Substitutions in a minibinder against an ABM domain-containing protein

The target was an ABM domain-containing protein from Methanobacteriaceae.

Target sequence: MIIVNATITAKPGKRDELISKSQDLIKATRLEPGCISYNLYASTEDEDALVMIEQWENKEVLDTHMQTEHFKAFGVAIGDILAEELGIDLYSAEKV

Starting binder sequence: SSLDAMDELARVIREVGQPDPAEIFEAIARELIRRYAADLGTEAGRFLRRLLQEQADELRANPGMSREQVRDDIAAIVFQFRYPRALERSQ

Computed backbone of the complex, before any changes:
Amino acid sequence: MIIVNATITAKPGKRDELISKSQDLIKATRLEPGCISYNLYASTEDEDALVMIEQWENKEVLDTHMQTEHFKAFGVAIGDILAEELGIDLYSAEKV
Amino acid sequence: SSLDAMDELARVIREVGQPDPAEIFEAIARELIRRYAADLGTEAGRFLRRLLQEQADELRANPGMSREQVRDDIAAIVFQFRYPRALERSQ
């Protein structure tokens, strides 16, 4: 199993817009073969900080996800409202 | 980053003026290859090259593609490339 923490920092005042623009991505991604879970969380301490916490069956389905139309559309939609580069952390993991 | 990629796109458009879609793609693709030259031998860099080649092929097959569509396609390519690049940098 692959776990992804995608840290997202919105420009000031853009958090709710980022959340809104993520909805189509989240719905479509959850329908992808090999997507175990896909959830967006907002920080309680930093109003501009969010994280997408993702679980994938393997690296191959994650690579396929990055080529989907909904992934590309999201990149276009949020390009001007991010304050900084996405923080991507990838883990190979198993449930205990 | 997304911010850096959007600034770069805006800069290229200003320098080229009112270019046709192929000119926009070629200018930005050349700049991406130059900017990420250190990554070109990595898995992320091979992915970037593949995405750029696919876009070049699509543009050749659809010469009526708008400048806006090319701009959006390039923004998507930069976004797609950032995942494997960020992973490689975090290891």
């Amino acid at each position: 199993m692959i776990i992804v923490n995608a840290t997202i920092t919105a420009k000031p005042g853009k958090r709710d817009e980022l959340i809104s623009k993520s909805q189509d991505l989240i719905k479509a991604t959850r329908l992808e073969p090999g997507c175990i879970s896909y959830n967006l969380y907002a920080s309680t301490e930093d109003e501009d900080a969010l994280v997408m916490i993702e679980q994938w069956e393997n690296k191959e389905v994650l690579d396929t996800h990055m080529q989907t139309e909904h992934f590309k559309a999201f990149g276009v939609a949020i390009g001007d409202i991010l304050a900084e580069e996405l923080g991507i952390d990838l883990y190979s993991a198993e449930k205990v | 980053s997304s911010l850096d990629a959007m600034d770069e796109l805006a800069r290229v458009i200003r320098e080229v003026g009112q270019p046709d879609p192929a000119e926009i793609f070629e200018a930005i693709a050349r700049e991406l290859i130059r900017r990420y030259a250190a990554d070109l031998g990595t898995e992320a860099g091979r992915f970037l090259r593949r995405l750029l080649q696919e876009q070049a092929d699509e543009l050749r097959a659809n010469p009526g593609m708008s400048r806006e569509q090319v701009r959006d396609d390039i923004a998507a390519i930069v976004f797609q490339f950032r995942y494997p690049r960020a992973l490689e940098r975090s290891q």

All structures and binding effects described here were computed, and only experiments could confirm them.

The first variant, D4T, was predicted to bind more tightly than the starting design. Asp4, in the binder's N-terminal loop, had made no steady contact, whereas threonine packed against target Glu84 and Glu85. Binder Ala5 and Arg82 also gained hydrogen bonds with the target. Removing a negative charge probably let the loop approach this acidic patch. The variant became the template, the design on which further substitutions were made.

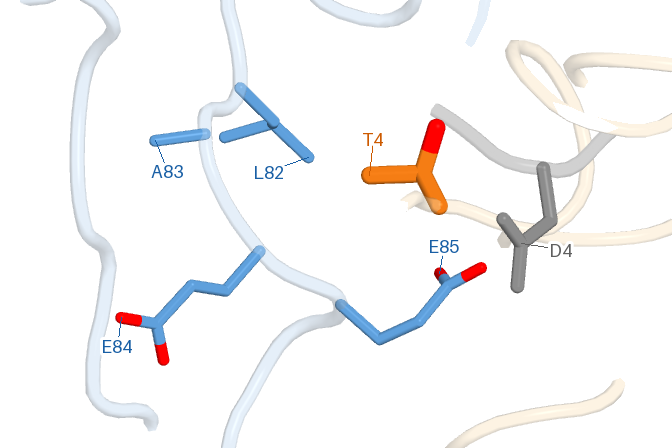
D4T beside target Leu82, Ala83, Glu84 and Glu85, with the old side chain gray, the new one orange and target residues blue. Each close-up shows one of several predicted models, with close polar atoms joined by dashes; the text follows the consensus of the predictions, so the two can differ.

Q80W/A86D, in the binder's fourth helix, was predicted to be very harmful. Gln80 had hydrogen-bonded to the backbone of target Met66 and packed against Phe71 and Lys72, while Ala86 had rested on target Ile88. The variant could not be placed reliably on the target, so its contacts were unknown. Either a bulky tryptophan or a charge against isoleucine could have been responsible.

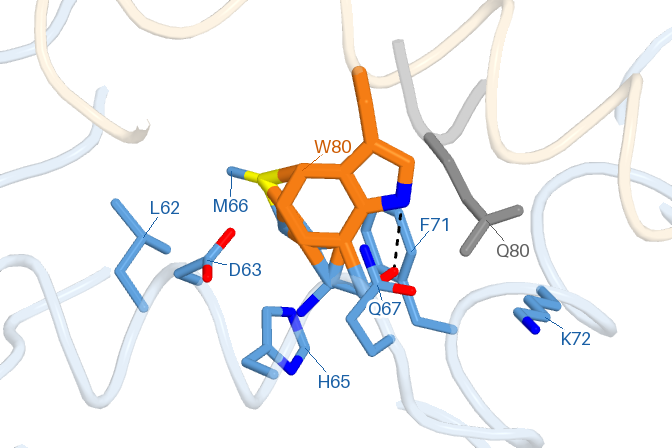
Q80W with target Leu62, Asp63, His65, Met66, Gln67, Phe71 and Lys72.

With Y36L/R82L, predicted binding was far weaker, and again no dependable binding arrangement emerged. Tyr36, in the binder's second helix, had only grazed target Glu85. Arg82, in the fourth, had packed against that glutamate and hydrogen-bonded to the backbone of target Leu86. Leucine side chains offer no polar groups to such a surface, but the two effects could not be separated.

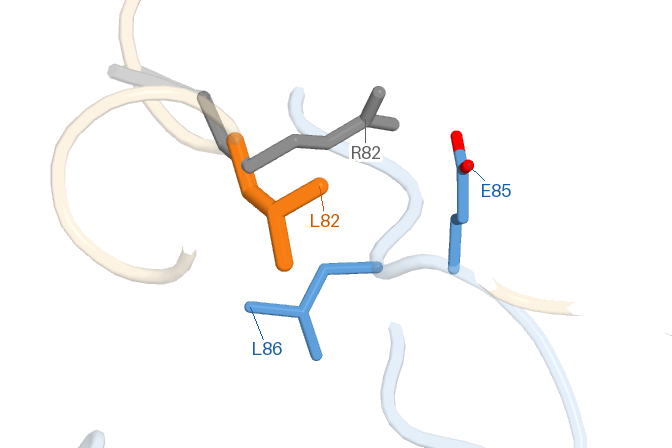
R82L near target Glu85 and Leu86.

R82E/P84L was predicted to bind much more tightly. Binder Glu82 still packed against target Glu85, despite their like charges, and Leu84 touched target Met66 only lightly where proline had packed against it. Target Glu85 gained a hydrogen bond from binder Tyr36 and a salt bridge from Arg85, but lost its contacts with Thr4 and Ala5. Replacing proline may have steadied the fourth helix, although this variant alone could not assign the credit. It became the template, retaining D4T.

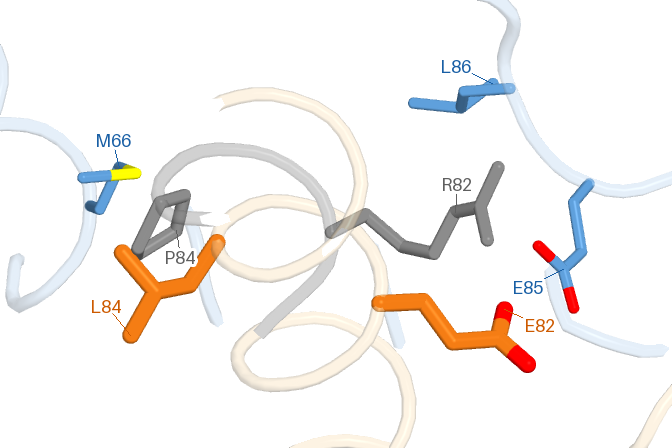
R82E/P84L with target Met66, Glu85 and Leu86.

Next came Q80N, which was predicted to be harmful. Asparagine kept the packing against target Phe71 but lost the hydrogen bond to the Met66 backbone and the contact with Lys72. Binder Leu87 also lost contact with target Leu62. The two side chains carry the same amide, so glutamine's extra carbon probably supplied the reach this site needed.

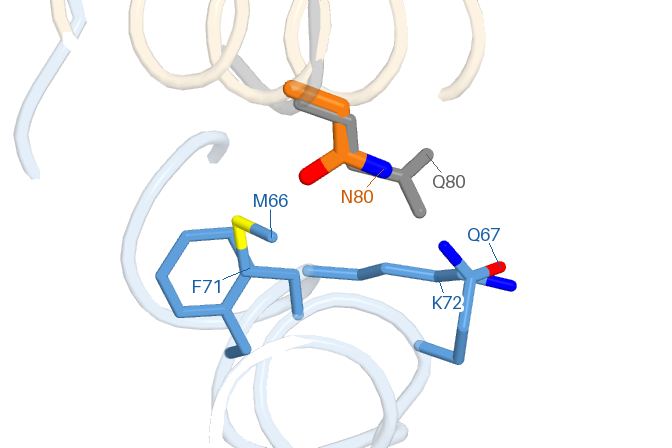
Q80N among target Met66, Gln67, Phe71 and Lys72.

E82R/Q91D gave much weaker predicted binding. The restored Arg82 formed a salt bridge with target Glu85, but binder Arg85 and Tyr36 lost their bonds to that residue. At the binder's C-terminus, Asp91 only brushed target Leu90, against which glutamine had packed. A shorter, charged side chain may have suited that leucine poorly, though either substitution could have contributed.

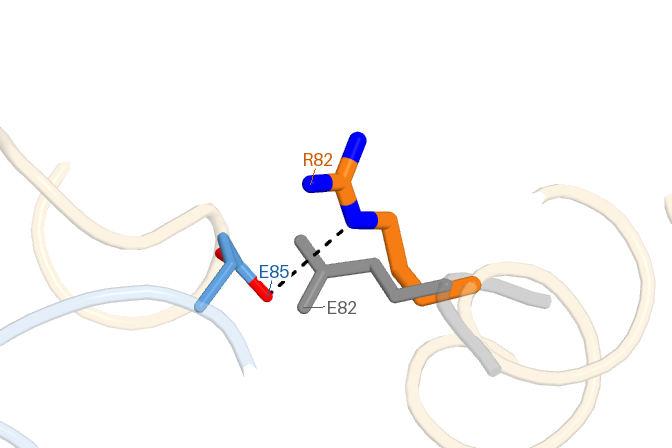
E82R beside target Glu85.

The variant F79V was predicted to bind more weakly. Phe79, on the binder's fourth helix, had lain against target Phe71, Phe74, Gly75 and Leu86. Valine no longer reached Phe74, and nearby binder Ala75 and Gln80 lost contact with target Val76 and Lys72, respectively. Despite some gains elsewhere, a small branched side chain apparently filled this hydrophobic patch less well than an aromatic ring.

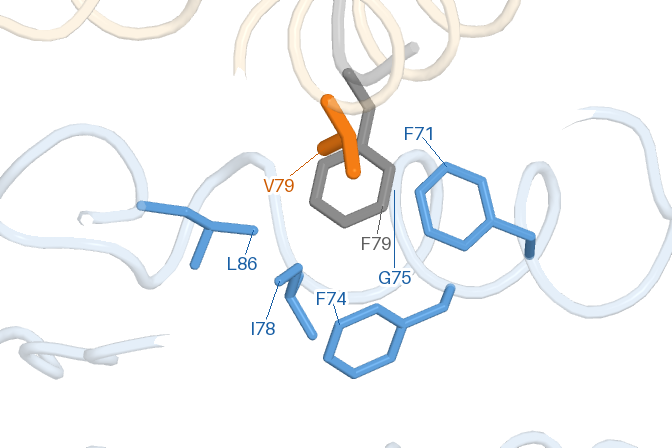
F79V with target Phe71, Phe74, Gly75, Ile78 and Leu86.

In the binder's first helix, D7Y was predicted to be harmful. Asp7 had formed a salt bridge with target Lys11, while tyrosine found no lasting partner. Binder Thr4 also lost its packing against target Glu84, and Tyr36 and Glu82 lost contacts with Glu85. The negative charge probably helped hold this end of the binder against the target.

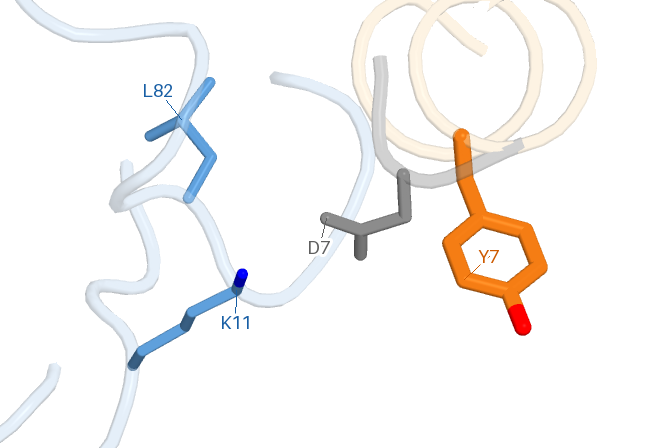
D7Y near target Lys11 and Leu82.

On its own, E82R was predicted to bind more weakly. As before, arginine replaced a like-charge pairing with a salt bridge to target Glu85, while binder Arg85 and Tyr36 lost their bonds to it. Arg82 may have competed for the same carboxylate, so an attractive new pair need not be a net gain. The loss was smaller than with E82R/Q91D, suggesting that Asp91 had carried a cost of its own.

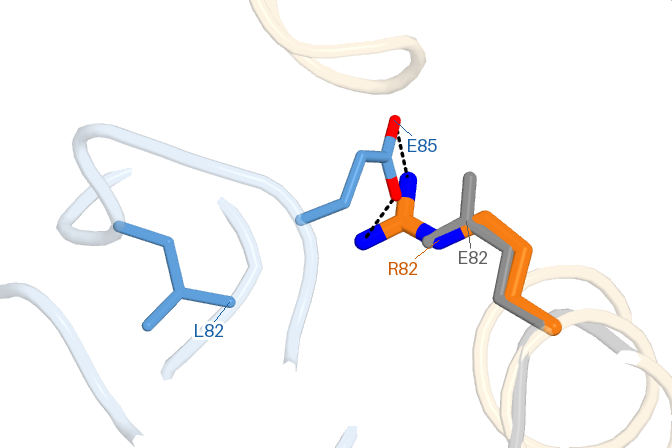
E82R with target Leu82 and Glu85.

Predicted binding was also weaker for M6L/D72E. In the binder's first helix, leucine packed against target Gly79 as methionine had. In the fourth, glutamate packed against target Val76 as aspartate had. The contacts therefore did not explain the loss or show which substitution caused it.

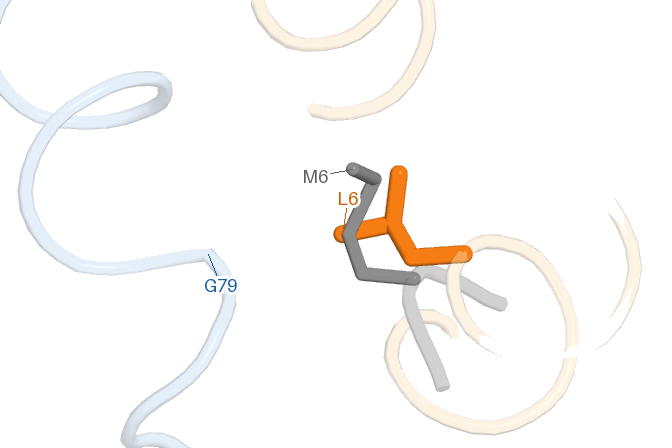
M6L beside target Gly79.

E54Q, in the binder's third helix, was predicted to be harmless, with no real benefit. Neither glutamate nor glutamine made a steady contact with the target. The charge was probably too far from the interface to matter.

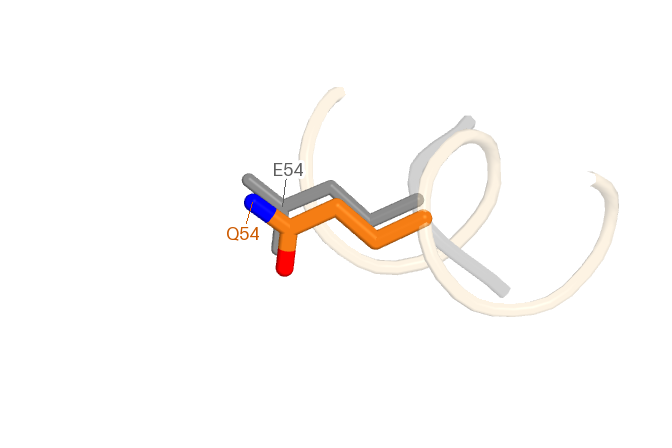
E54Q on the binder, with no target residue close enough to be drawn.

M6N/Y83I was predicted to bind more weakly. Binder Asn6 stayed against target Gly79 and added a hydrogen bond to its backbone. In the fourth helix, Ile83 kept tyrosine's contacts with target Met66, Phe71, Leu86 and Ile88 but lost the hydrogen bond to target Glu54. Binder Leu87 and Gln91 also lost packing contacts. Losing the large ring may have loosened this end of the helix, although a cost from Asn6 could not be excluded.

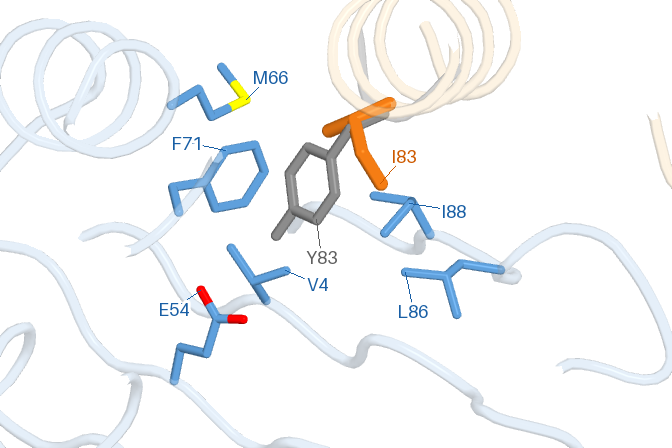
Y83I among target Val4, Glu54, Met66, Phe71, Leu86 and Ile88.

The pair D72Y/R85A, both in the binder's fourth helix, was predicted to be harmful. Tyr72 packed against target Val76 just as aspartate had, while Ala85 gave up arginine's salt bridge to target Glu85. Binder Arg35 and Arg89 paired with that glutamate instead. These replacements may have been less well placed, or the bulk of Tyr72 may have been unfavorable.

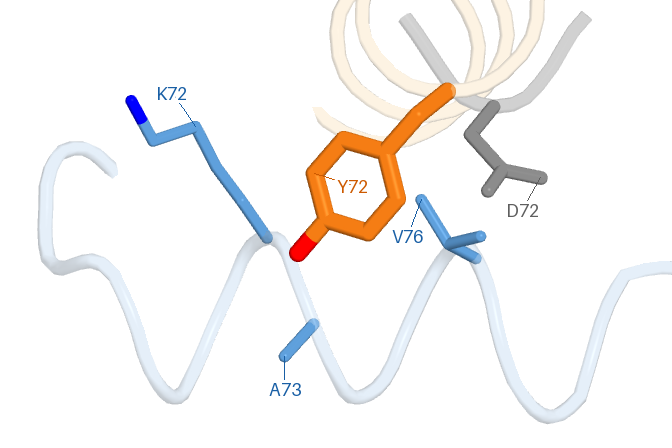
D72Y near target Lys72, Ala73 and Val76.

L9V/A86G was predicted to bind more tightly. Position 9, in the binder's first helix, made no steady target contact with either side chain, and Gly86, in the fourth, only skimmed target Ile88 where alanine had packed. The gains lay elsewhere: binder Arg71 formed a salt bridge with target Asp80, and Ser90 packed against target Asp89 and hydrogen-bonded to the Leu90 backbone. Binder Tyr36 lost its bond to target Glu85, and Tyr83 its contact with Leu86. The smaller residues may have let the binder settle differently, though neither was tested alone. This variant became the template, keeping D4T/R82E/P84L.

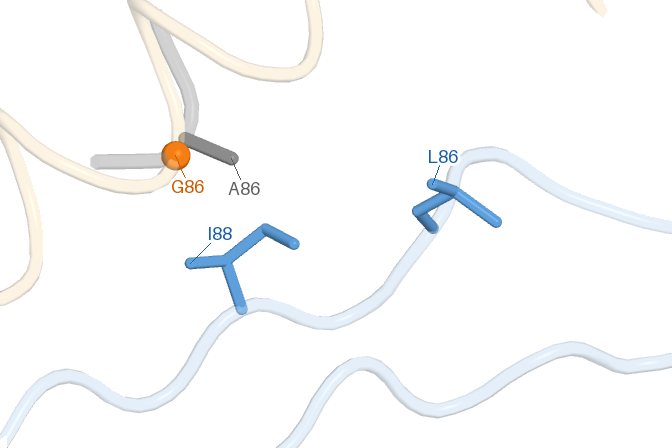
A86G beside target Leu86 and Ile88.

D7E/Y83W left predicted binding about the same. Binder Glu7 preserved the salt bridge to target Lys11. Trp83 packed against target Met66, Phe71 and Ile88 as tyrosine had, but made no hydrogen bond to target Glu54. Unless the two effects offset each other, this suggested that a large aromatic ring mattered more at position 83 than that bond.

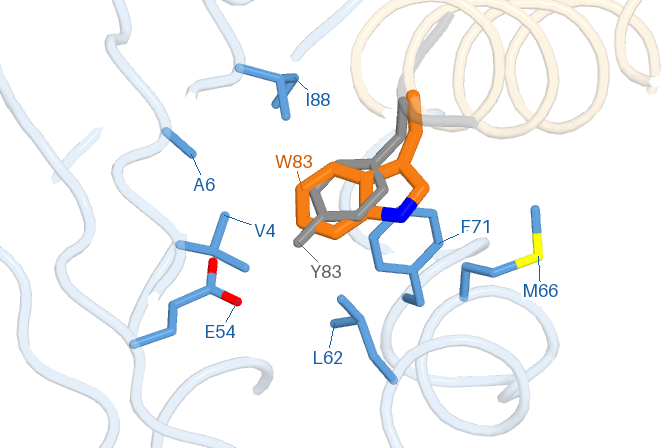
Y83W with target Val4, Ala6, Glu54, Leu62, Met66, Phe71 and Ile88.

Late in the binder's fourth helix, L87V was predicted to be harmless. Leucine had packed against target Leu62, Met66, Ile88 and Leu90, whereas valine made only glancing contact with Lys59, Met66, Ile88 and Leu90. The thinner packing did not explain the unchanged outcome, but the position apparently tolerated a smaller hydrophobic residue. The template kept leucine.

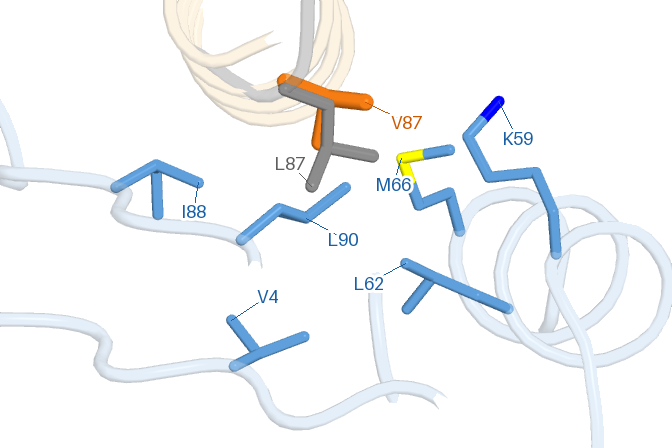
L87V among target Val4, Lys59, Leu62, Met66, Ile88 and Leu90.

The variant R71K was predicted to bind about as tightly as the template. Lysine, on the binder's fourth helix, maintained the salt bridge that arginine had made with target Asp80. Either long, positive side chain seemed able to serve, and arginine was retained.

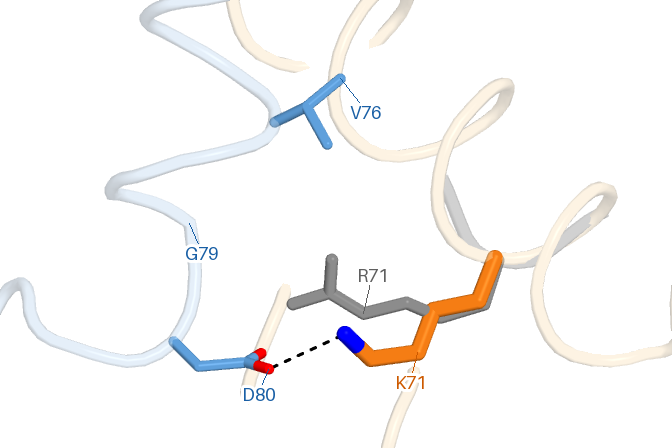
R71K near target Val76, Gly79 and Asp80.

E82Q was predicted to be harmless, but no more than that. Binder Gln82 packed against target Glu85 as glutamate had, without the like-charge pairing. A negative charge thus seemed neither necessary nor costly here, and the earlier advantage of glutamate may have come from the absence of arginine. The template was unchanged.

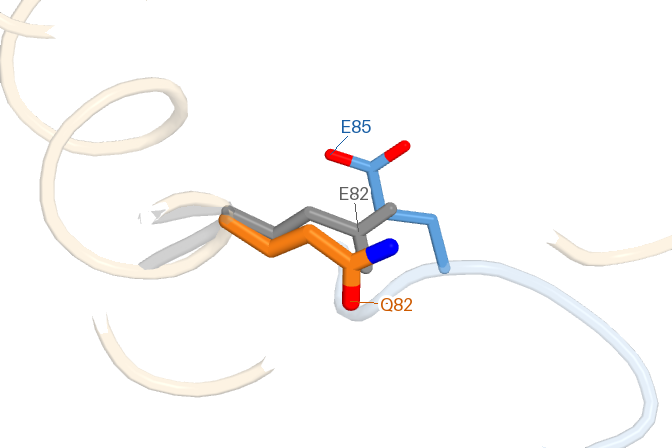
E82Q beside target Glu85.

The best design overall was the template carrying D4T/L9V/R82E/P84L/A86G. It was predicted to bind much more tightly than the starting design, with a confidently modelled interface.

Final binder sequence: SSLTAMDEVARVIREVGQPDPAEIFEAIARELIRRYAADLGTEAGRFLRRLLQEQADELRANPGMSREQVRDDIAAIVFQFEYLRGLERSQ

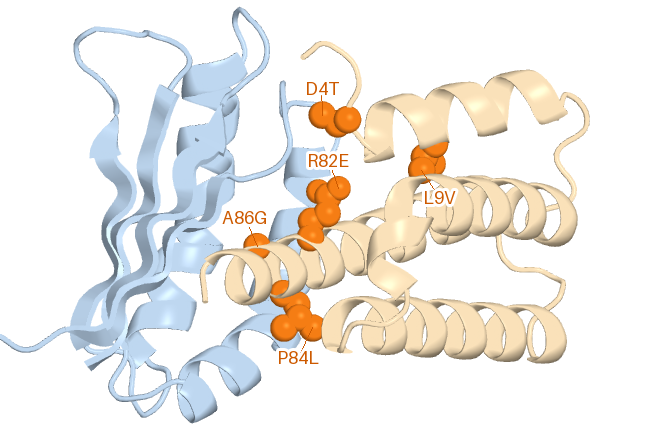
The whole final complex, with the target pale blue, the binder pale orange and the side chains that differ from the start as orange spheres.

The predictions favored a binder whose fourth helix covered the target's hydrophobic surface. The central side chains were an aromatic Phe79 against target Phe71, Phe74, Gly75 and Leu86, a glutamine at position 80 long enough to reach the Met66 backbone, and tyrosine or tryptophan at position 83 against Met66, Phe71 and Ile88. Leucine or valine served at position 87. Leu84 and Gly86 belonged to the best design, though each arrived alongside another substitution.

Around this core, the predictions favored an acidic binder residue 7 for target Lys11, a basic residue 71 for target Asp80, and probably Arg85 for target Glu85. Threonine was preferred to aspartate at position 4, and glutamate or glutamine served at position 82. The changes to avoid were shortening residue 79 or 80, removing the charge at 7 and returning arginine to 82. On less direct evidence, so were isoleucine at 83, aspartate at 91 and the pairs Q80W/A86D and Y36L/R82L.